# Shaping an antibody Fv against an SCP2 domain-containing protein

The starting design was an antibody Fv set against a largely helical patch of an SCP2 domain-containing protein from an Anaerolineales bacterium.

Target: MMAYRDEAHLYACLRELFAQIESDLPQAMDSMLKAKLCIRFDCSEPNAELTINARKRPLQIDYGRSAHRPDLDIDMTGDALHQILLGNLSLTKAVGSKKVKPKGPVWKVMALADLFTHAQKIYPDIFAAQ

Starting design: VH: QVQLQESGPGLVKPSETLSLTCTVSGFSLSNYILHWVRQAPGKGLEWLGVILPGIGTIYNTPFTSRLTISVDTSKNQFSLKLSSVTAADTAVYYCARRDLDGDVHWGQGTLVTVSS VL: EIVLTQSPDFQSVTPKEKVTITCRASQSVGEELHWYQQKPDQSPKLLIKHGTTLQSGIPSRFSGSGSGTDFTLTINSLEAEDAATYYCQQGLSFPLTFGQGTKLEIK

The two are predicted to dock like this:
Amino acid sequence: MMAYRDEAHLYACLRELFAQIESDLPQAMDSMLKAKLCIRFDCSEPNAELTINARKRPLQIDYGRSAHRPDLDIDMTGDALHQILLGNLSLTKAVGSKKVKPKGPVWKVMALADLFTHAQKIYPDIFAAQ
Amino acid sequence: QVQLQESGPGLVKPSETLSLTCTVSGFSLSNYILHWVRQAPGKGLEWLGVILPGIGTIYNTPFTSRLTISVDTSKNQFSLKLSSVTAADTAVYYCARRDLDGDVHWGQGTLVTVSS
Amino acid sequence: EIVLTQSPDFQSVTPKEKVTITCRASQSVGEELHWYQQKPDQSPKLLIKHGTTLQSGIPSRFSGSGSGTDFTLTINSLEAEDAATYYCQQGLSFPLTFGQGTKLEIK
């Protein structure tokens, strides 16, 4: 059984996640803003797309197709994203197992570390409530 | 000021484990991508692997069974261990930090010779 | 794995001449190609990042061009201090890879 029922379920989880990070811990986004990183997550099963544009303050998130061209483009399954946000799967292990397929300046993957660390603390409750 | 300095034995016997430490100053290890690169005498640069502190490691394919990269943030150090060495592992070993903007800071390098 | 092939392997050059070094990638690296200079017994030094961006403190006689699979490092009006080995390096995908190097000597 897939972790996310459909695209709408995935976006509902991520919208609430990023809203709580912005409200409670906006500094979790500082590394992406410092790097001026525009990153796209291109999910399958379900098909979904998320673009985080940190090129300018404030950071902007597009749910679905975005006009912004990403610097870093990451392909993954919805289940892989779910396990990463739960803290059960590290991003680097997911790249090694080919569950996650980055394209672009791979050294900028580190700009995501603080975000995932904070996300992992609040995501389980958000997922359970959606 | 960012500084990286490699240290470890200059001579290692075949079949033993090569162990190196990179001591850093001027930055926190938890925020940076940390690499090991080597260069055999008269040869080109060879990427060995990377550690993303708190996230994990990625090794170059020939080294996946022999190479361990680790970090100790409390000591501002990250380390390389290469097991079962041969003469082919004789090289200058560099640690390096890649910044999110693409800049790179290199250590001075340390020569390790593998010899009986 | 992305293989980077530099050309030439070696070049002997008269001061003040223009030098061109090429780097060809086995598959597209977009703009994620970087150039290093290495003098004997020294660490590599970053010259150009992202194909074209000159590093602070690097003389303006160095420039980079290209994208995708074909990249060029140019030294306009070579100086004696530019005698070194030059490497390209891709940062698009793991494992990160270097070109085999181009050694420049002064005639």

Every structure and binding outcome described here was computed rather than measured. H: and L: mark the binder's heavy and light chains, and target residues have no prefix. Numbering is sequential along each chain.

Initially, H:Ile33 lay against Trp107 and Met110, H:Arg98 against Trp107, and H:Leu100 against Met110 and Ala111. H:Ile55 met Thr92, while L:Leu92 and L:Phe94 touched Gly104 and Val106, respectively. Each step modified the template, meaning the best design so far.

## 1. H:Leu52→Phe + L:Glu32→Asn

The H:Leu52→Phe + L:Glu32→Asn variant was predicted to bind more tightly than the starting design. In CDR-H2, leucine had only grazed Met110, whereas the larger phenylalanine reached Thr92, Val109 and Met110. In CDR-L1, a glutamate skimming Trp107 became a neutral asparagine resting against Gly104 and Pro105. Other new contacts included H:Ile58 with Val95. Better coverage of nonpolar surface may explain the gain, though neither substitution was tested alone. Both entered the template.

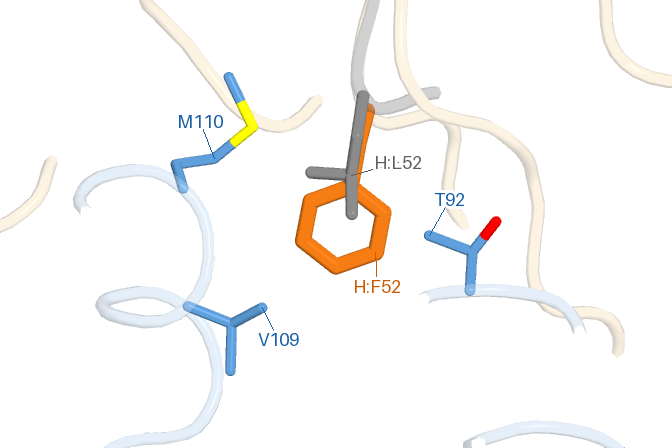
H:Leu52→Phe beside Thr92, Val109 and Met110, with the old side chain gray, the new one orange and target residues blue. In every panel, a dashed line is a polar contact in that particular model; the text goes by what most predictions agree on, which may be fewer bonds.

## 2. H:Gly56→Ser

Incorporating H:Gly56→Ser was predicted to reduce affinity sharply. This CDR-H2 glycine had brushed Thr92, and with serine the binder could not be placed reliably. The loop may need glycine's small size or its unusual backbone freedom. Glycine stayed.

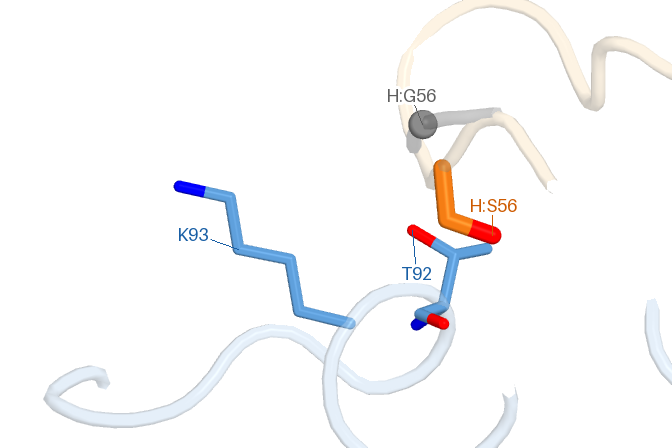
H:Gly56→Ser laid onto the template's pose, near Thr92 and Lys93.

## 3. H:Gly54→Lys

Relative to the template, H:Gly54→Lys was expected to bind better. Neither residue at this CDR-H2 position contacted the target consistently, although nearby H:Phe52 exchanged Thr92 for Trp107. The contacts did not clearly explain the gain. Lysine was carried forward.

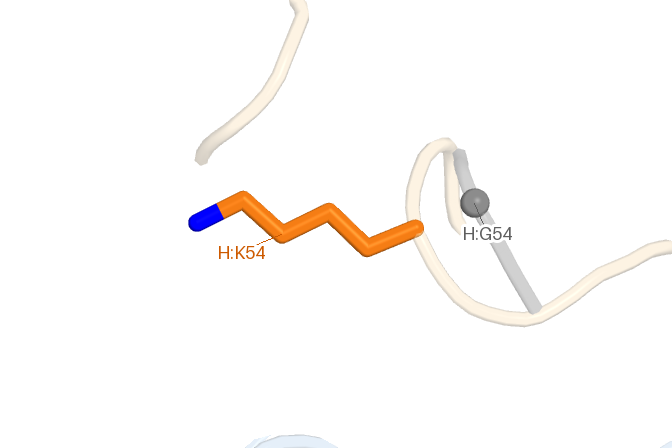
H:Gly54→Lys, with no target residue close enough to be drawn.

## 4. H:Ser30→Gly + H:Gly102→Asp

The H:Ser30→Gly + H:Gly102→Asp variant was predicted to bind far less tightly than the template. In CDR-H1, position 30 lost its faint contact with Met110. In CDR-H3, a glycine that had grazed Trp107 became an aspartate forming a salt bridge with Lys108.

The binder also shifted: H:Leu100 gained Ala111 and L:Phe94 gained Trp107, but H:Phe52 left Val109 and H:Ile55 left Thr92 and Ala113. The new charge pair apparently could not repay the lost CDR-H2 packing. Either substitution could have been responsible, and both were dropped.

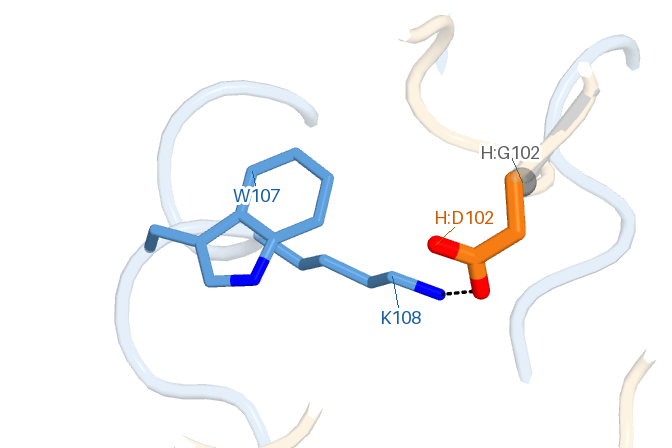
H:Gly102→Asp near Trp107 and Lys108, with the old binder laid onto the new pose.

## 5. H:Thr57→Pro

Incorporating H:Thr57→Pro boosted the computed affinity. Threonine had scarcely met Thr92. With proline, the backbones of both H:Pro57 and H:Ile55 hydrogen-bonded to it, although H:Ile55 lost Met110. Proline restricts backbone rotation and may have held CDR-H2 in a shape suited to those bonds. It joined the template.

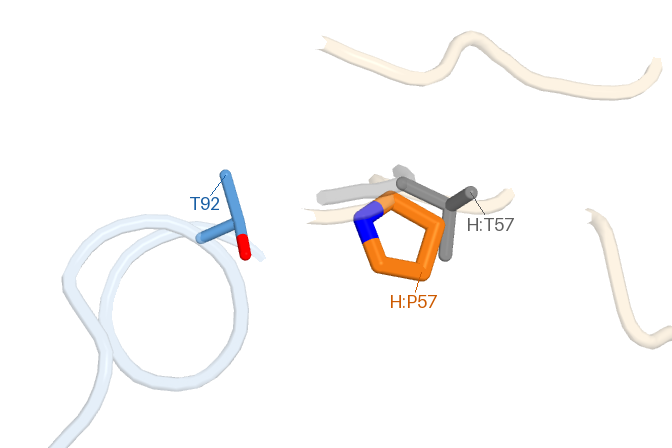
H:Thr57→Pro beside Thr92.

## 6. L:Gly91→Pro + L:Ser93→Ala

Relative to the template, L:Gly91→Pro + L:Ser93→Ala was predicted to bind much worse. In CDR-L3, proline preserved glycine's backbone hydrogen bond with Val106 and added contact with Trp107. Alanine, like serine, only skimmed Pro102 and Val106.

L:Leu92 and L:Leu96 gained packing, but H:Phe52 lost Trp107 and H:Leu100 lost Lys108. Light-chain gains may have come at the heavy chain's expense, with neither substitution separately to blame. The pair was discarded.

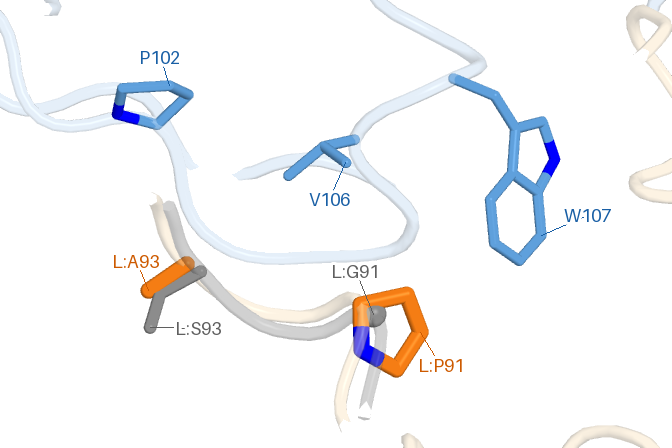
L:Gly91→Pro + L:Ser93→Ala with Pro102, Val106 and Trp107.

## 7. H:Asn31→Arg

The H:Asn31→Arg variant was modelled as binding less tightly than the template. The CDR-H1 asparagine had lightly touched Met110. Arginine brought a positive charge near the target's Lys34, and H:Phe52 lost Val109. Repulsion plausibly contributed, and asparagine was retained.

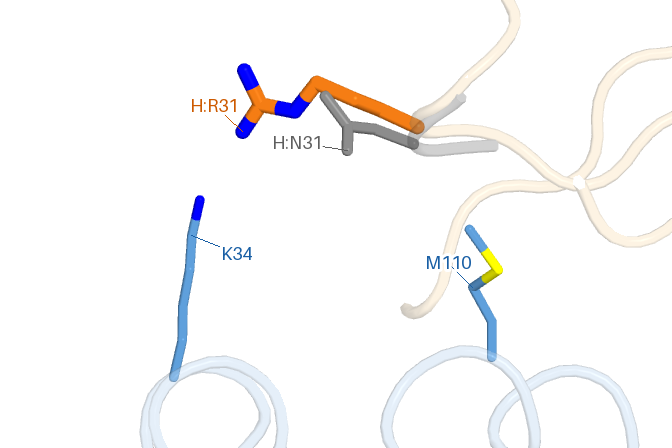
H:Asn31→Arg near Lys34 and Met110.

## 8. L:Gly91→His

Incorporating L:Gly91→His was predicted to boost affinity. Histidine kept the backbone hydrogen bond with Val106 and added packing against Pro105 and Trp107, whose rings offer broad surfaces to a flat side chain. Proline had also reached Trp107 in step 6, so that contact alone did not guarantee a gain. Histidine may have helped by adding surface without costing contacts elsewhere. It entered the template.

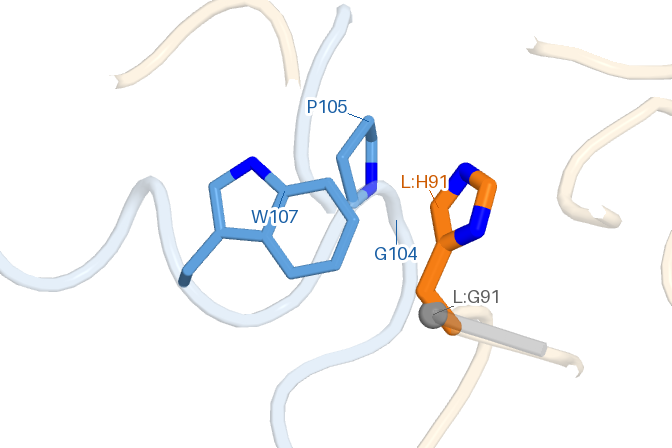
L:Gly91→His beside Gly104, Pro105 and Trp107.

## 9. H:Ile58→Arg

Relative to the template, H:Ile58→Arg was expected to bind far worse. The CDR-H2 isoleucine had rested on Thr92 and Val95, while arginine yielded no dependable arrangement of the complex. A long, charged side chain probably suited this largely nonpolar spot poorly. Isoleucine remained.

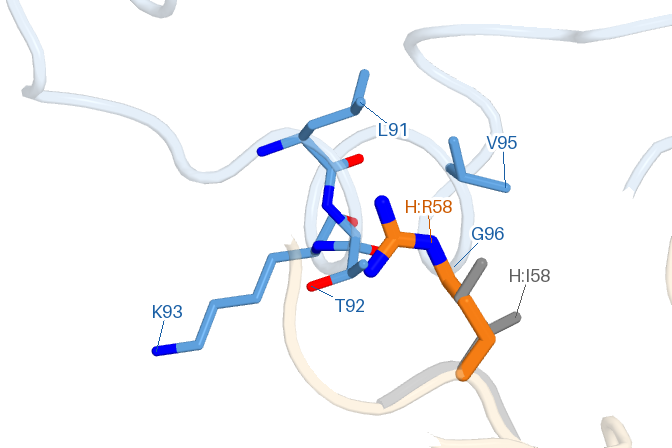
H:Ile58→Arg laid onto the template's pose, near Thr92, Lys93 and Val95.

## 10. H:Ile55→Val

The H:Ile55→Val variant was predicted to bind less tightly than the template. Valine still lay against Thr92 but lacked isoleucine's backbone hydrogen bond to it and its contact with Ala113. One carbon smaller, valine seemed too short to span the site and was not kept.

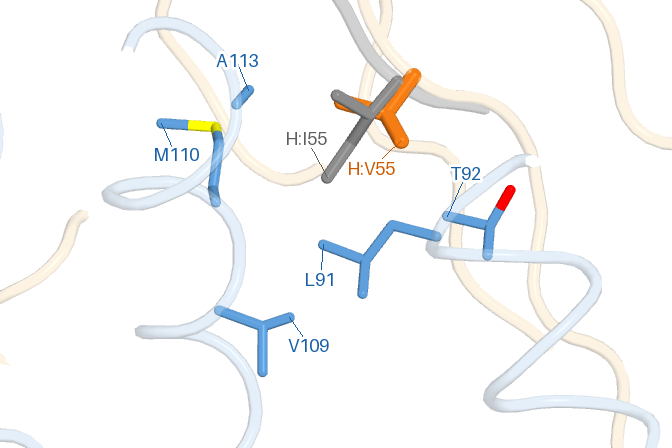
H:Ile55→Val among Leu91, Thr92, Val109, Met110 and Ala113.

## 11. H:Gly56→Ala

Incorporating H:Gly56→Ala greatly reduced the predicted affinity. Glycine had sat at the edge of Thr92, and alanine, like serine before it, left the binder's placement uncertain. Even a methyl group was poorly tolerated, suggesting a problem of space or backbone geometry rather than polarity. The template was unchanged.

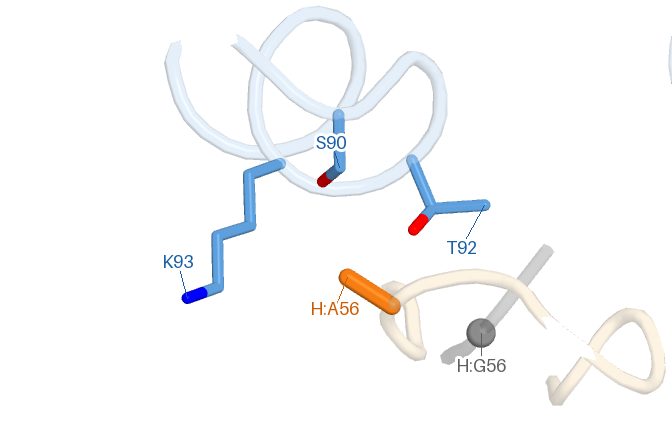
H:Gly56→Ala laid onto the template's pose, near Ser90, Thr92 and Lys93.

## 12. H:Ile55→Leu + L:Leu96→Ile

Relative to the template, H:Ile55→Leu + L:Leu96→Ile was predicted to bind better. H:Leu55 retained Ala113 and the backbone hydrogen bond to Thr92, while its packing moved from Thr92 to Leu91. In CDR-L3, L:Ile96 settled against Val106 and Trp107, where leucine had only brushed Val106. H:Lys54 also reached Ala113.

Both substitutions changed branching without changing size, suggesting a better fit of shapes, although their contributions could not be separated. Both were carried forward.

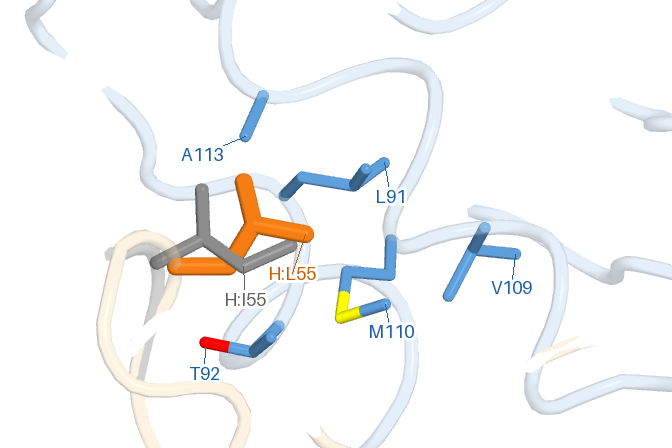
H:Ile55→Leu among Leu91, Thr92, Val109, Met110 and Ala113.

## 13. H:Arg98→Thr + L:Leu92→Tyr

The H:Arg98→Thr + L:Leu92→Tyr variant was predicted to bind about as tightly as the template. In CDR-H3, threonine contacted Trp107 as arginine had. In CDR-L3, tyrosine kept the backbone hydrogen bond with Gly104 and added packing against Lys103 and Gly104.

H:His35 gained Trp107, but L:His34 lost it, H:Leu100 lost its backbone hydrogen bond to it, and L:Ile96 left Val106. Gains and losses apparently cancelled, and the template stood.

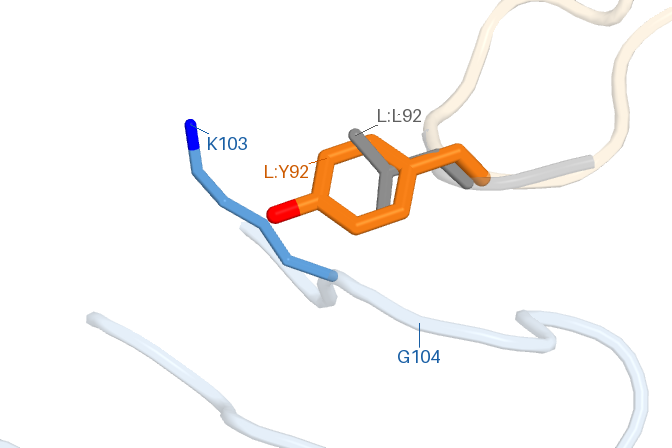
L:Leu92→Tyr beside Lys103 and Gly104.

## 14. H:Ile33→Leu

Incorporating H:Ile33→Leu was predicted to reduce affinity. Both residues at this CDR-H1 position lay against Trp107 and Met110, but with leucine, H:Phe52 lost Trp107 and Val109. The altered branching may have nudged the phenylalanine out of place. Isoleucine was kept.

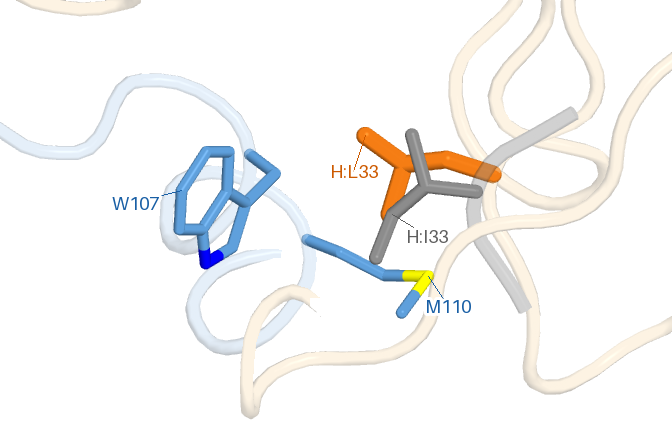
H:Ile33→Leu beside Trp107 and Met110.

## The final design

The best design was the template from step 12, predicted to bind far better than the start and with a confidently modelled interface. It carried H:Leu52→Phe + H:Gly54→Lys + H:Ile55→Leu + H:Thr57→Pro + L:Glu32→Asn + L:Gly91→His + L:Leu96→Ile.

Final design: VH: QVQLQESGPGLVKPSETLSLTCTVSGFSLSNYILHWVRQAPGKGLEWLGVIFPKLGPIYNTPFTSRLTISVDTSKNQFSLKLSSVTAADTAVYYCARRDLDGDVHWGQGTLVTVSS VL: EIVLTQSPDFQSVTPKEKVTITCRASQSVGENLHWYQQKPDQSPKLLIKHGTTLQSGIPSRFSGSGSGTDFTLTINSLEAEDAATYYCQQHLSFPITFGQGTKLEIK

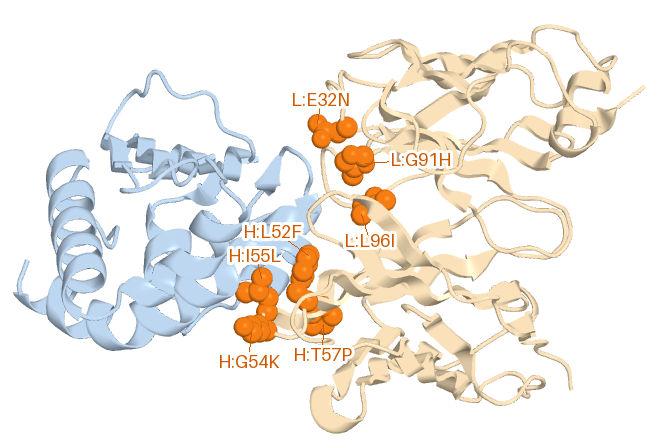
The final complex, with the target pale blue, the binder pale orange and side chains that differ from the start as orange spheres.

## What this target wanted from a binder

The predictions favored close, mostly nonpolar packing around Val106, Trp107 and Met110. The heavy chain supplied an aromatic H:Phe52, a β-branched H:Ile33 and an aliphatic H:Leu100. The light chain supplied rings at L:His34, L:His91 and L:Phe94, alongside L:Ile96 and a neutral L:Asn32 at Gly104. Backbone hydrogen bonds tied CDR-L3 to Gly104 and Val106.

Around Thr92, they favored a precisely shaped CDR-H2: an aliphatic residue at H:55 long enough to reach Ala113, glycine at H:56, proline at H:57 and a hydrophobic H:Ile58 against Val95. H:Lys54 formed a salt bridge with Asp114 in the final model, though it had none when introduced.

They disfavored even small side chains at H:56, shortening H:55, leucine at H:33, arginine at H:58 and positive charge near Lys34. Variants that added contacts but were predicted to bind worse had also lost part of H:Phe52's packing, so a new contact was best judged by what happened across the whole interface.